Binder mutants against a DinB family protein

The target was a DinB family protein from Chitinophagaceae: MIAKRYHLNKFQIISHAENTIEDILKQCRQMDDHLFFYKSEQWSVAENLEHLSLTMNKGWLNLFTPKIILKWKFGKPERPSYSYEELVQLYYQKLEAGYETEKRFIPTVVEEKDAKQRLIARFEQIANKYLDQVRYYWEDETMDQYQVPNSLFGFVTIRELLYFNLFHNTHHYKTIRNRKNEAIEFSTVD

The starting minibinder was: MDDDEFRGRDDPNFDDYADEAAERFAERVAERGYSVSDDDAREQGELIVRVVAERRGRAPRPGGEVRDWVDVAMEAVDEDELDRQLDELERRR

A model of the two together, with the target as the first chain:
């Protein structure tokens, strides 16, 4: 008997994305600047947030691209969408194999006047337009019918793009929490 | 050679079509309260012109037809809807 794939529907995708985005924003807004910009050998909280802005903005551009263009340029998907669980497993396998962020998504952060406030506002603006595009211009029926290039998986359906961004935000939220805690420890070891 | 033939990116008027399409695309983005970079708008404008010209078998007509092409391409969910909307707009001209 072939196991049936389980998918998150549009409402579930939006709800989970909203919750994760709010958690990221809340944590970043609560940090003092010295915690937000603390950097060791790994990306700072600021750099993780800007990384999310870069990846979410690319997600938004894909979602905003007219469906006629997506079909003409990339054709229709040749396989069913992976489930959320399957995509998460594949993502972790790629990370364990040493997969690194593409250069276009490597953050550049300059600590200028009001930099924290601007970085947070930028992420929020991008997240809002990303969510609006899902809410108003994509339906469960169409999410599996269009695909875009993805360096990690080759081509992904729009549903898989939404799954990837949802999980990617969750992954970097955890990273942001870890970096905050590391920065707190550094500050208190006088 | 047919004057209505579209030569893709090599068409002598391609930059004019793409610039007008990019401008209209950016206007549609701004109507939603967002913005798009000039480079992204140009890329989208170029793609819309190429897709619709290929589908219609001709270059866009002067007098704003490129802008109609952008509007329809951004809203149509499939090729039949694209053709239906463009046929309607051509009847009105």
């Amino acid at each position: 008997m072939i196991a049936k794939r389980y998918h998150l529907n549009k409402f579930q995708i939006i709800s989970h994305a909203e919750n994760t985005i709010e958690d990221i924003l809340k944590q970043c807004r609560q940090m003092d600047d010295h915690l937000f910009f603390y950097k060791s050998e790994q990306w700072s909280v600021a750099e993780n947030l800007e990384h999310l802005s870069l990846t979410m903005n690319k997600g938004w551009l894909n979602l905003f691209t007219p469906k006629i263009i997506l079909k003409w340029k990339f054709g229709k998907p040749e396989r069913p969408s992976y489930s959320y669980e399957e995509l998460v497993q594949l993502y972790y396998q790629k990370l364990e194999a040493g997969y690194e962020t593409e250069k276009r998504f490597i953050p550049t952060v300059v600590e200028e006047k009001d930099a924290k406030q601007r970085l947070i506002a930028r992420f929020e603006q991008i997240a809002n337009k990303y969510l609006d595009q899902v809410r108003y211009y994509w339906e469960d029926e169409t999410m599996d019918q269009y695909q875009v290039p993805n360096s990690l998986f080759g081509f992904v359906t729009i549903r898989e793009l939404l799954y990837f961004n949802l999980f990617h935000n969750t992954h970097h939220y955890k990273t942001i929490r870890n970096r905050k805690n590391e920065a707190i420890e550094f500050s208190t070891v006088d | 050679m047919d004057d209505d033939e579209f030569r893709g990116r090599d068409d002598p008027n391609f930059d004019d079509y793409a610039d007008e399409a990019a401008e209209r695309f950016a206007e549609r983005v701004a109507e939603r309260g967002y913005s798009v970079s000039d480079d992204d708008a140009r890329e989208q404008g170029e793609l819309i012109v190429r897709v619709v010209a290929e589908r219609r078998g001709r270059a866009p007509r002067p007098g704003g037809e490129v802008r109609d092409w952008v509007d329809v391409a951004m809203e149509a969910v499939d090729e039949d809807e694209l053709d239906r909307q463009l046929d309607e707009l051509e009847r009105r001209r």

All structures, and all judgments of whether a mutation strengthened, weakened or preserved binding, were computed rather than measured.

Predicted binding by the M74L+D78L mutant trailed far behind that of the starting design. Binder M74, in helix 3, had rested against target F64, while loop residue D78 had only grazed target I68. The mutant could not be placed reliably on the target, so its contacts offered no explanation. The starting design remained the incumbent.

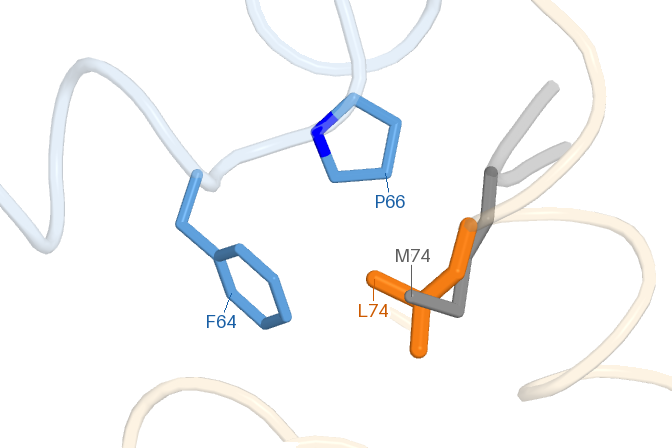
M74L with target F64 and P66, showing the old side chain in gray, the new one in orange and target residues in blue. In every panel, a dashed line is a polar contact in that particular model; a bond that most other predictions lack is treated as absent in the text.

For Y34R+E54T, the predicted outcome was a loss of affinity. Binder loop residue Y34 had lain against target K129 and D132, hydrogen bonding to the latter, and E54 in helix 2 had hydrogen bonded to target W72. Arginine might be repelled by K129 and threonine might fall short of W72, but no dependable complex emerged to check either idea. Neither was kept.

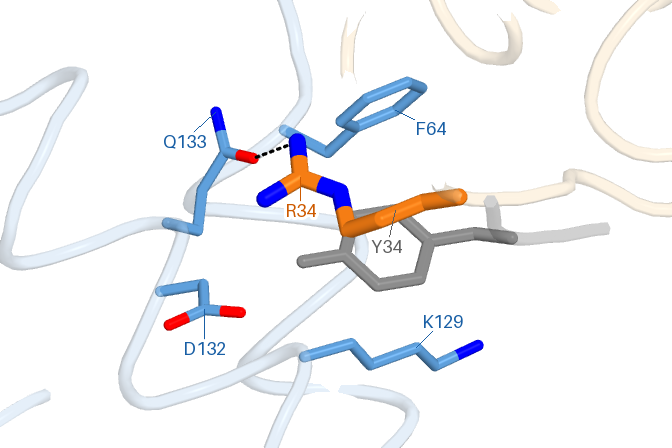
Y34R with target F64, K129, D132 and Q133.

The M74F+V77D form of the binder was predicted to grip the target far more tightly and became the incumbent. F74 reached target P66 as well as F64, plausibly because an aromatic ring fits well against those two nonpolar rings. Loop position 77 lost its backbone hydrogen bond to target Y146, leaving it without a steady partner. Elsewhere, binder F25 met target L61, D40 hydrogen bonded to target N57, and E43 formed a salt bridge with target K58, while R50 and E54 let go of target W72. Neither mutation could be credited alone.

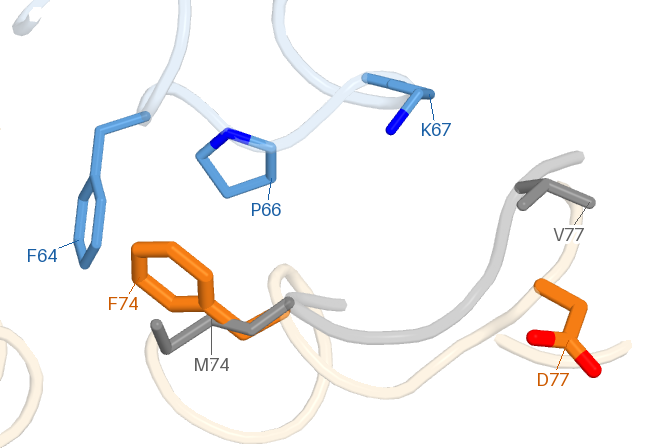
M74F+V77D with target F64, P66 and K67.

Modelled binding by V29A+Q44F fell far below the incumbent's, and the pair was dropped. In helix 1, alanine retained valine's contact with target F64 but no longer reached target W60. In helix 2, phenylalanine lay against target L61 and T65 but could not reproduce glutamine's hydrogen bond to T65. Either loss could have mattered, as could the broken links from binder D40 and E79 to target N57 and K71.

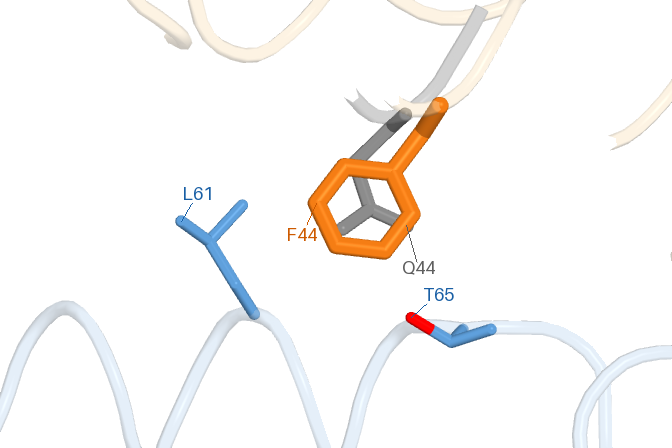
Q44F with target L61 and T65.

R28I+L82A brought a predicted gain of affinity, and both mutations joined the incumbent. Arginine at position 28 in helix 1 had only brushed target F64, whereas isoleucine settled against it, a reasonable match of nonpolar surfaces. In helix 4, A82 kept contact with target W72 but lost target I68. The added cover on F64 may have outweighed that loss, although the two mutations were not tested separately.

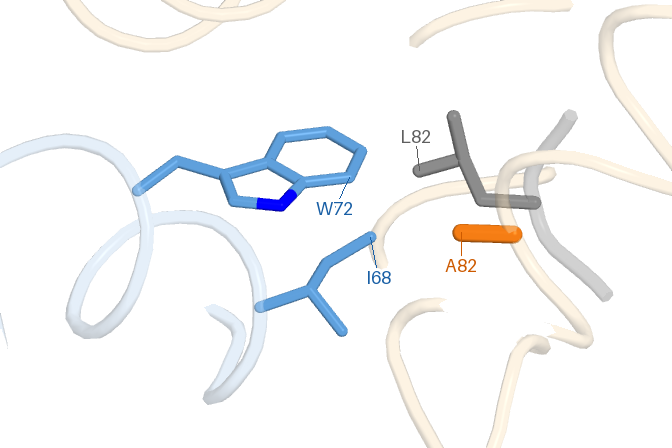
L82A with target I68 and W72.

The F25I+Y34Q form was expected to hold the target about as tightly as the incumbent, which stayed in place. I25 in helix 1 still met target F64, and Q34 kept target K129 but lost D132. Binder I28 slipped off F64, while new hydrogen bonds from binder R32 to target Q133 and Y137 may have compensated.

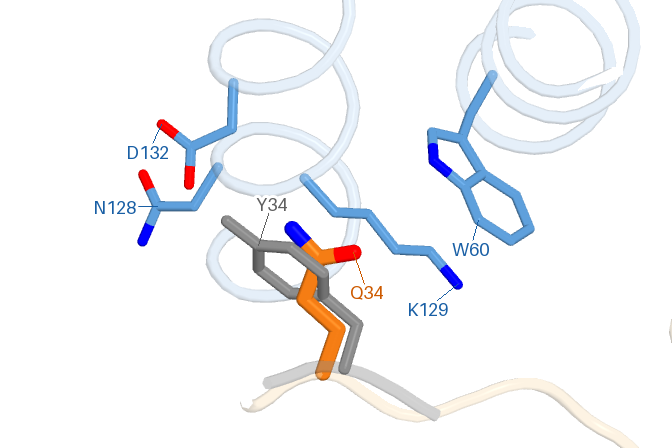
Y34Q with target W60, N128, K129 and D132.

Computed binding by V72L+D83N resembled the incumbent's, and neither mutation was adopted. Position 72 in helix 3 lost a faint contact with target I68, and position 83 in helix 4 skimmed target W72 both before and after. Both were probably too peripheral for these substitutions to matter.

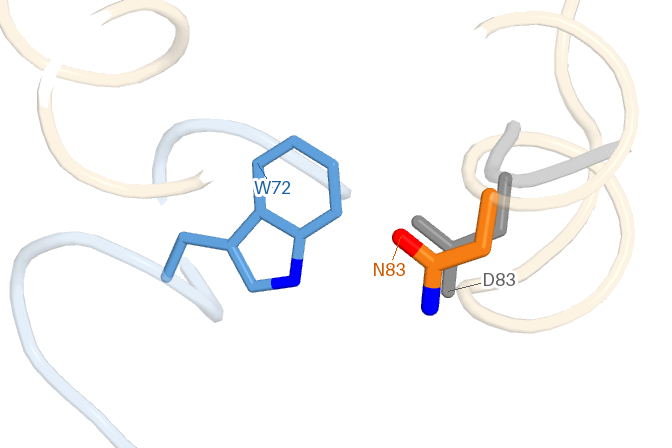
D83N with target W72.

For A73F+F74I, the prediction was a large loss of affinity, so the incumbent stood. In helix 3, A73 had sat against target P66 and I69, and phenylalanine extended this to target I68 and W72. I74 still touched target F64 and P66. However, binder I48 lost target I69 and binder A82 lost W72. Bulk at 73 may have displaced those neighbors, or isoleucine may have been a poor substitute for the ring at 74.

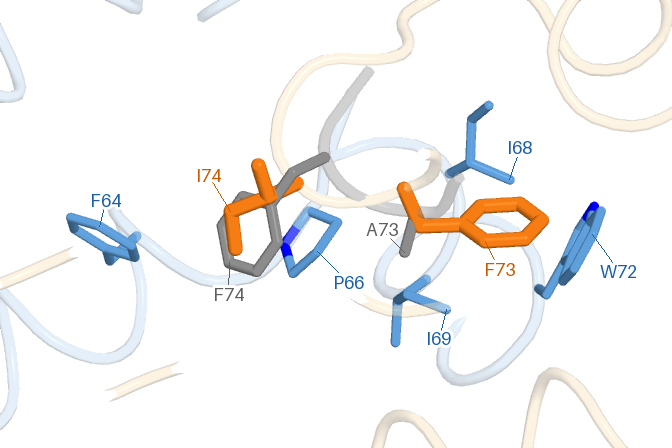
A73F+F74I with target F64, P66, I68, I69 and W72.

The Y34F+I48V form had about the same predicted grip as the incumbent and was set aside. Lacking the hydroxyl, F34 lost the hydrogen bond to target D132, but its ring lay along target N128, K129 and D132. V48 in helix 2 preserved the contact with target I69. This suggested that the hydrogen bond contributed little.

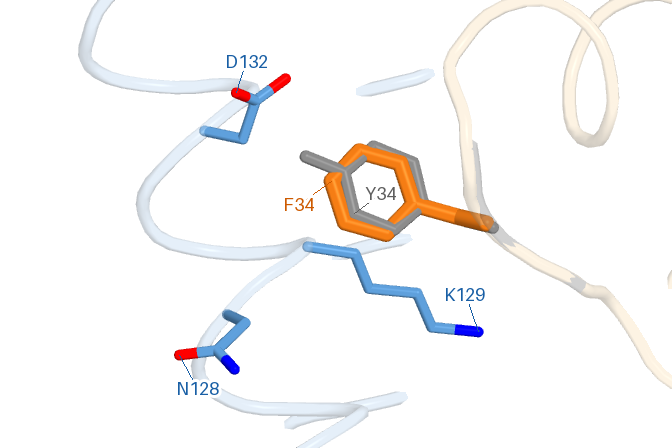
Y34F with target N128, K129 and D132.

Predicted binding by D40N+R55I, both in helix 2, lagged far behind the incumbent's, and the mutant was discarded. D40 had hydrogen bonded to target N57 and touched target L61, whereas N40 held neither. R55 had lain against target W72, but I55 merely grazed target I68. The salt bridge from binder E43 to target K58 also disappeared. Either charge may have mattered, since aspartate is a strong hydrogen bond acceptor and arginine pairs well with a tryptophan ring.

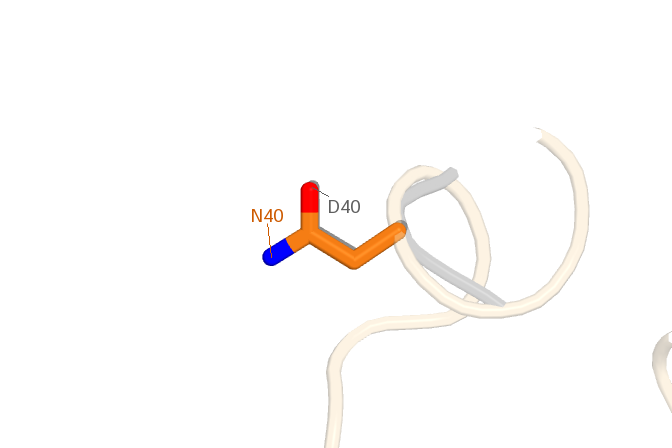
D40N, with the old binder laid onto the new pose and no target residue near enough to draw.

E43D+A73G left predicted affinity essentially unchanged and was not carried forward. The shorter acid at position 43 in helix 2 lost the salt bridge to target K58. Glycine gave up alanine's fit against target P66 and I69, leaving faint contacts with target P66 and I68. Neither the bridge nor the methyl group appeared essential.

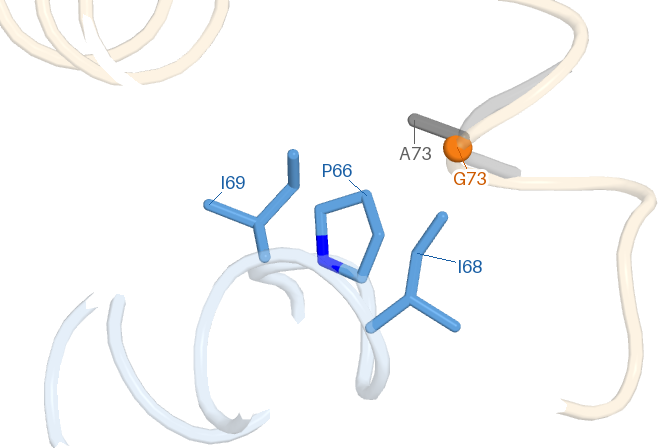
A73G with target P66, I68 and I69.

The Y34F+D83L form was modelled as binding about as tightly as the incumbent and did not replace it. F34 again stayed against target K129 and D132 without a hydrogen bond. L83 made fuller contact with target W72 than aspartate had, but the extra nonpolar surface brought no evident benefit.

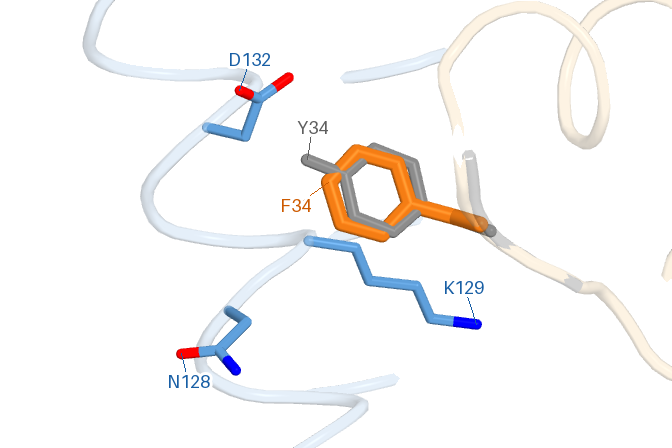
Y34F with target N128, K129 and D132.

Computed binding by Y34E+E79A was close to that of the incumbent, which was retained. E34 touched target K129 but placed a negative charge near target D132. In helix 4, A79 still met target W72, losing glutamate's hydrogen bond to it and its contact with target K71. Binder S35 gained a hydrogen bond to target Q125, though the contacts did not clearly explain this tolerance.

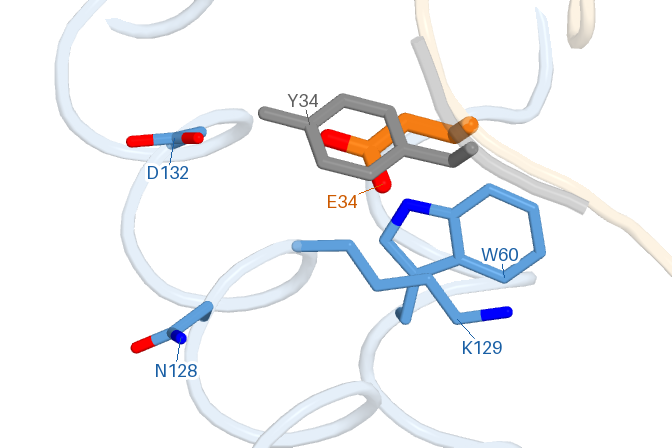
Y34E with target W60, N128, K129 and D132.

For Y34F+E79D, the predicted outcome was no appreciable change in affinity, and the incumbent remained. F34 again lacked the hydrogen bond to target D132. D79 preserved the hydrogen bond to target W72 and added a salt bridge with target K71. Such bridges often yield little, because both charges must shed water to pair.

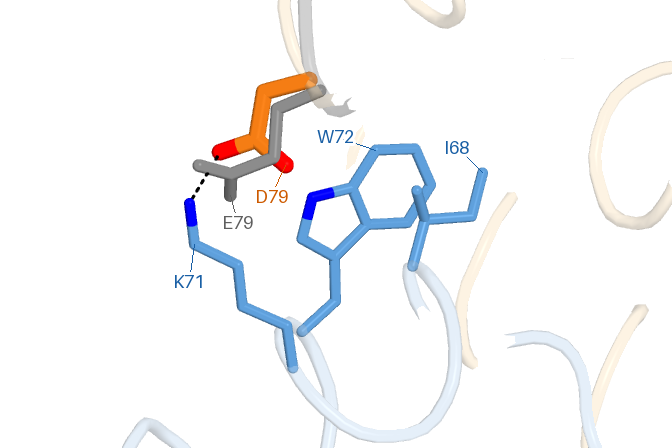
E79D with target I68, K71 and W72.

The S35H+E43W form was predicted to hold on about as firmly as the incumbent and was not kept. Loop position 35 bonded to target K129 through its backbone, which histidine preserved. W43 exchanged the salt bridge to target K58 for nonpolar contact with target L61, possibly an even trade.

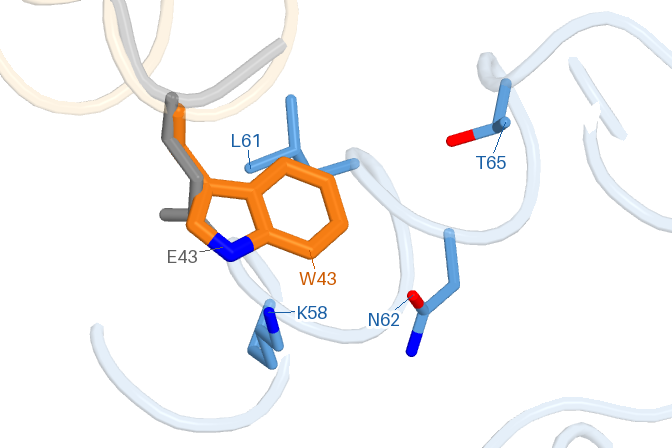
E43W with target K58, L61, N62 and T65.

Modelled binding by I28H+D78I roughly matched the incumbent's, so neither mutation was taken up. H28 made only glancing contact with target F64, and I78 remained as marginal to target I68 as aspartate had been. New contacts from binder E79 and A82 to I68, and from binder R32 to target Q133, may have offset the looser fit at F64.

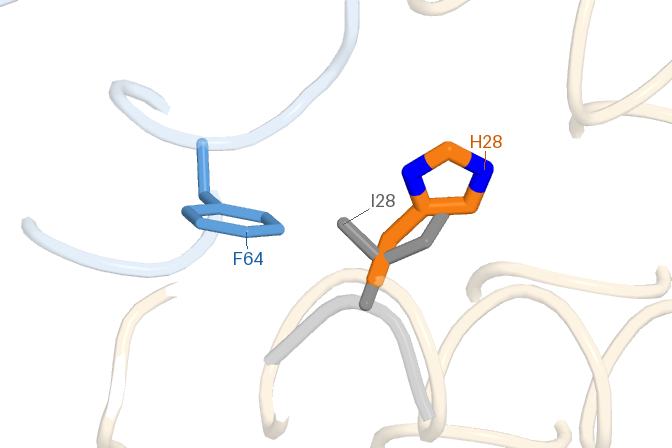
I28H with target F64.

S35M+D78F produced no real shift in predicted affinity and left the incumbent in place. M35 maintained the backbone hydrogen bond to target K129, which needs no particular side chain. Even phenylalanine at position 78 scarcely reached target I68, suggesting that this position lay outside the main interface.

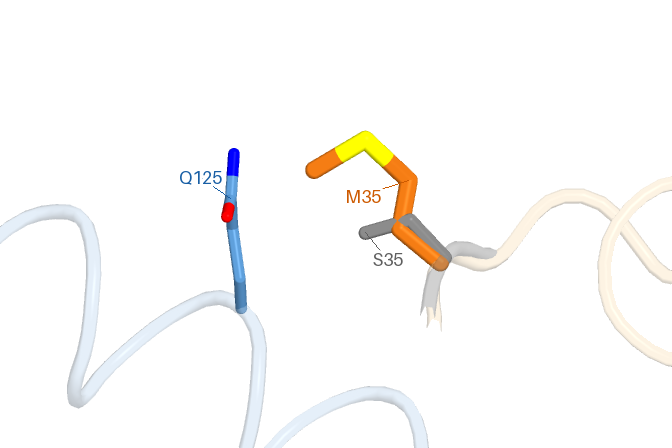
S35M with target Q125.

The best design overall carried R28I+M74F+V77D+L82A and was predicted to bind far better than the start, with a confidently modelled interface. Its sequence was: MDDDEFRGRDDPNFDDYADEAAERFAEIVAERGYSVSDDDAREQGELIVRVVAERRGRAPRPGGEVRDWVDVAFEADDEDEADRQLDELERRR

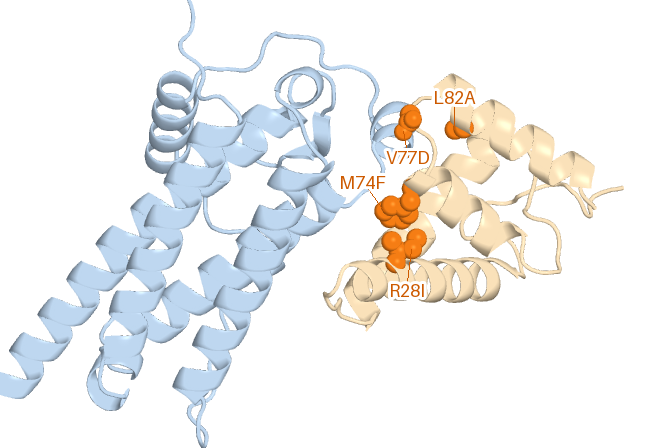
The final complex, with the target in pale blue, the binder in pale orange and side chains that differ from the start as orange spheres.

The predictions favored a binder that covered the target's nonpolar surface from W60 to W72. Binder F25, I28, V29 and F74 gathered around target F64, while binder L47, I48, V51 and A73 covered target I69. The best combination had an aromatic ring at 74, a small residue at 73 and valine at 29. Around this core, it kept D40 and Q44 as hydrogen bonding partners for target N57 and T65, and R55 against target W72. These preferences were inferred from paired mutations.

Binder positions 35, 43, 79 and 83 accepted varied side chains, as did 34 and 78 outside the pairs Y34R+E54T and M74L+D78L, and added contacts at these sites brought no predicted gain. The predictions argued against pairs that put a branched aliphatic residue at 74 or bulk at 73, shrank 29 while removing the polar group at 44, or neutralized both 40 and 55.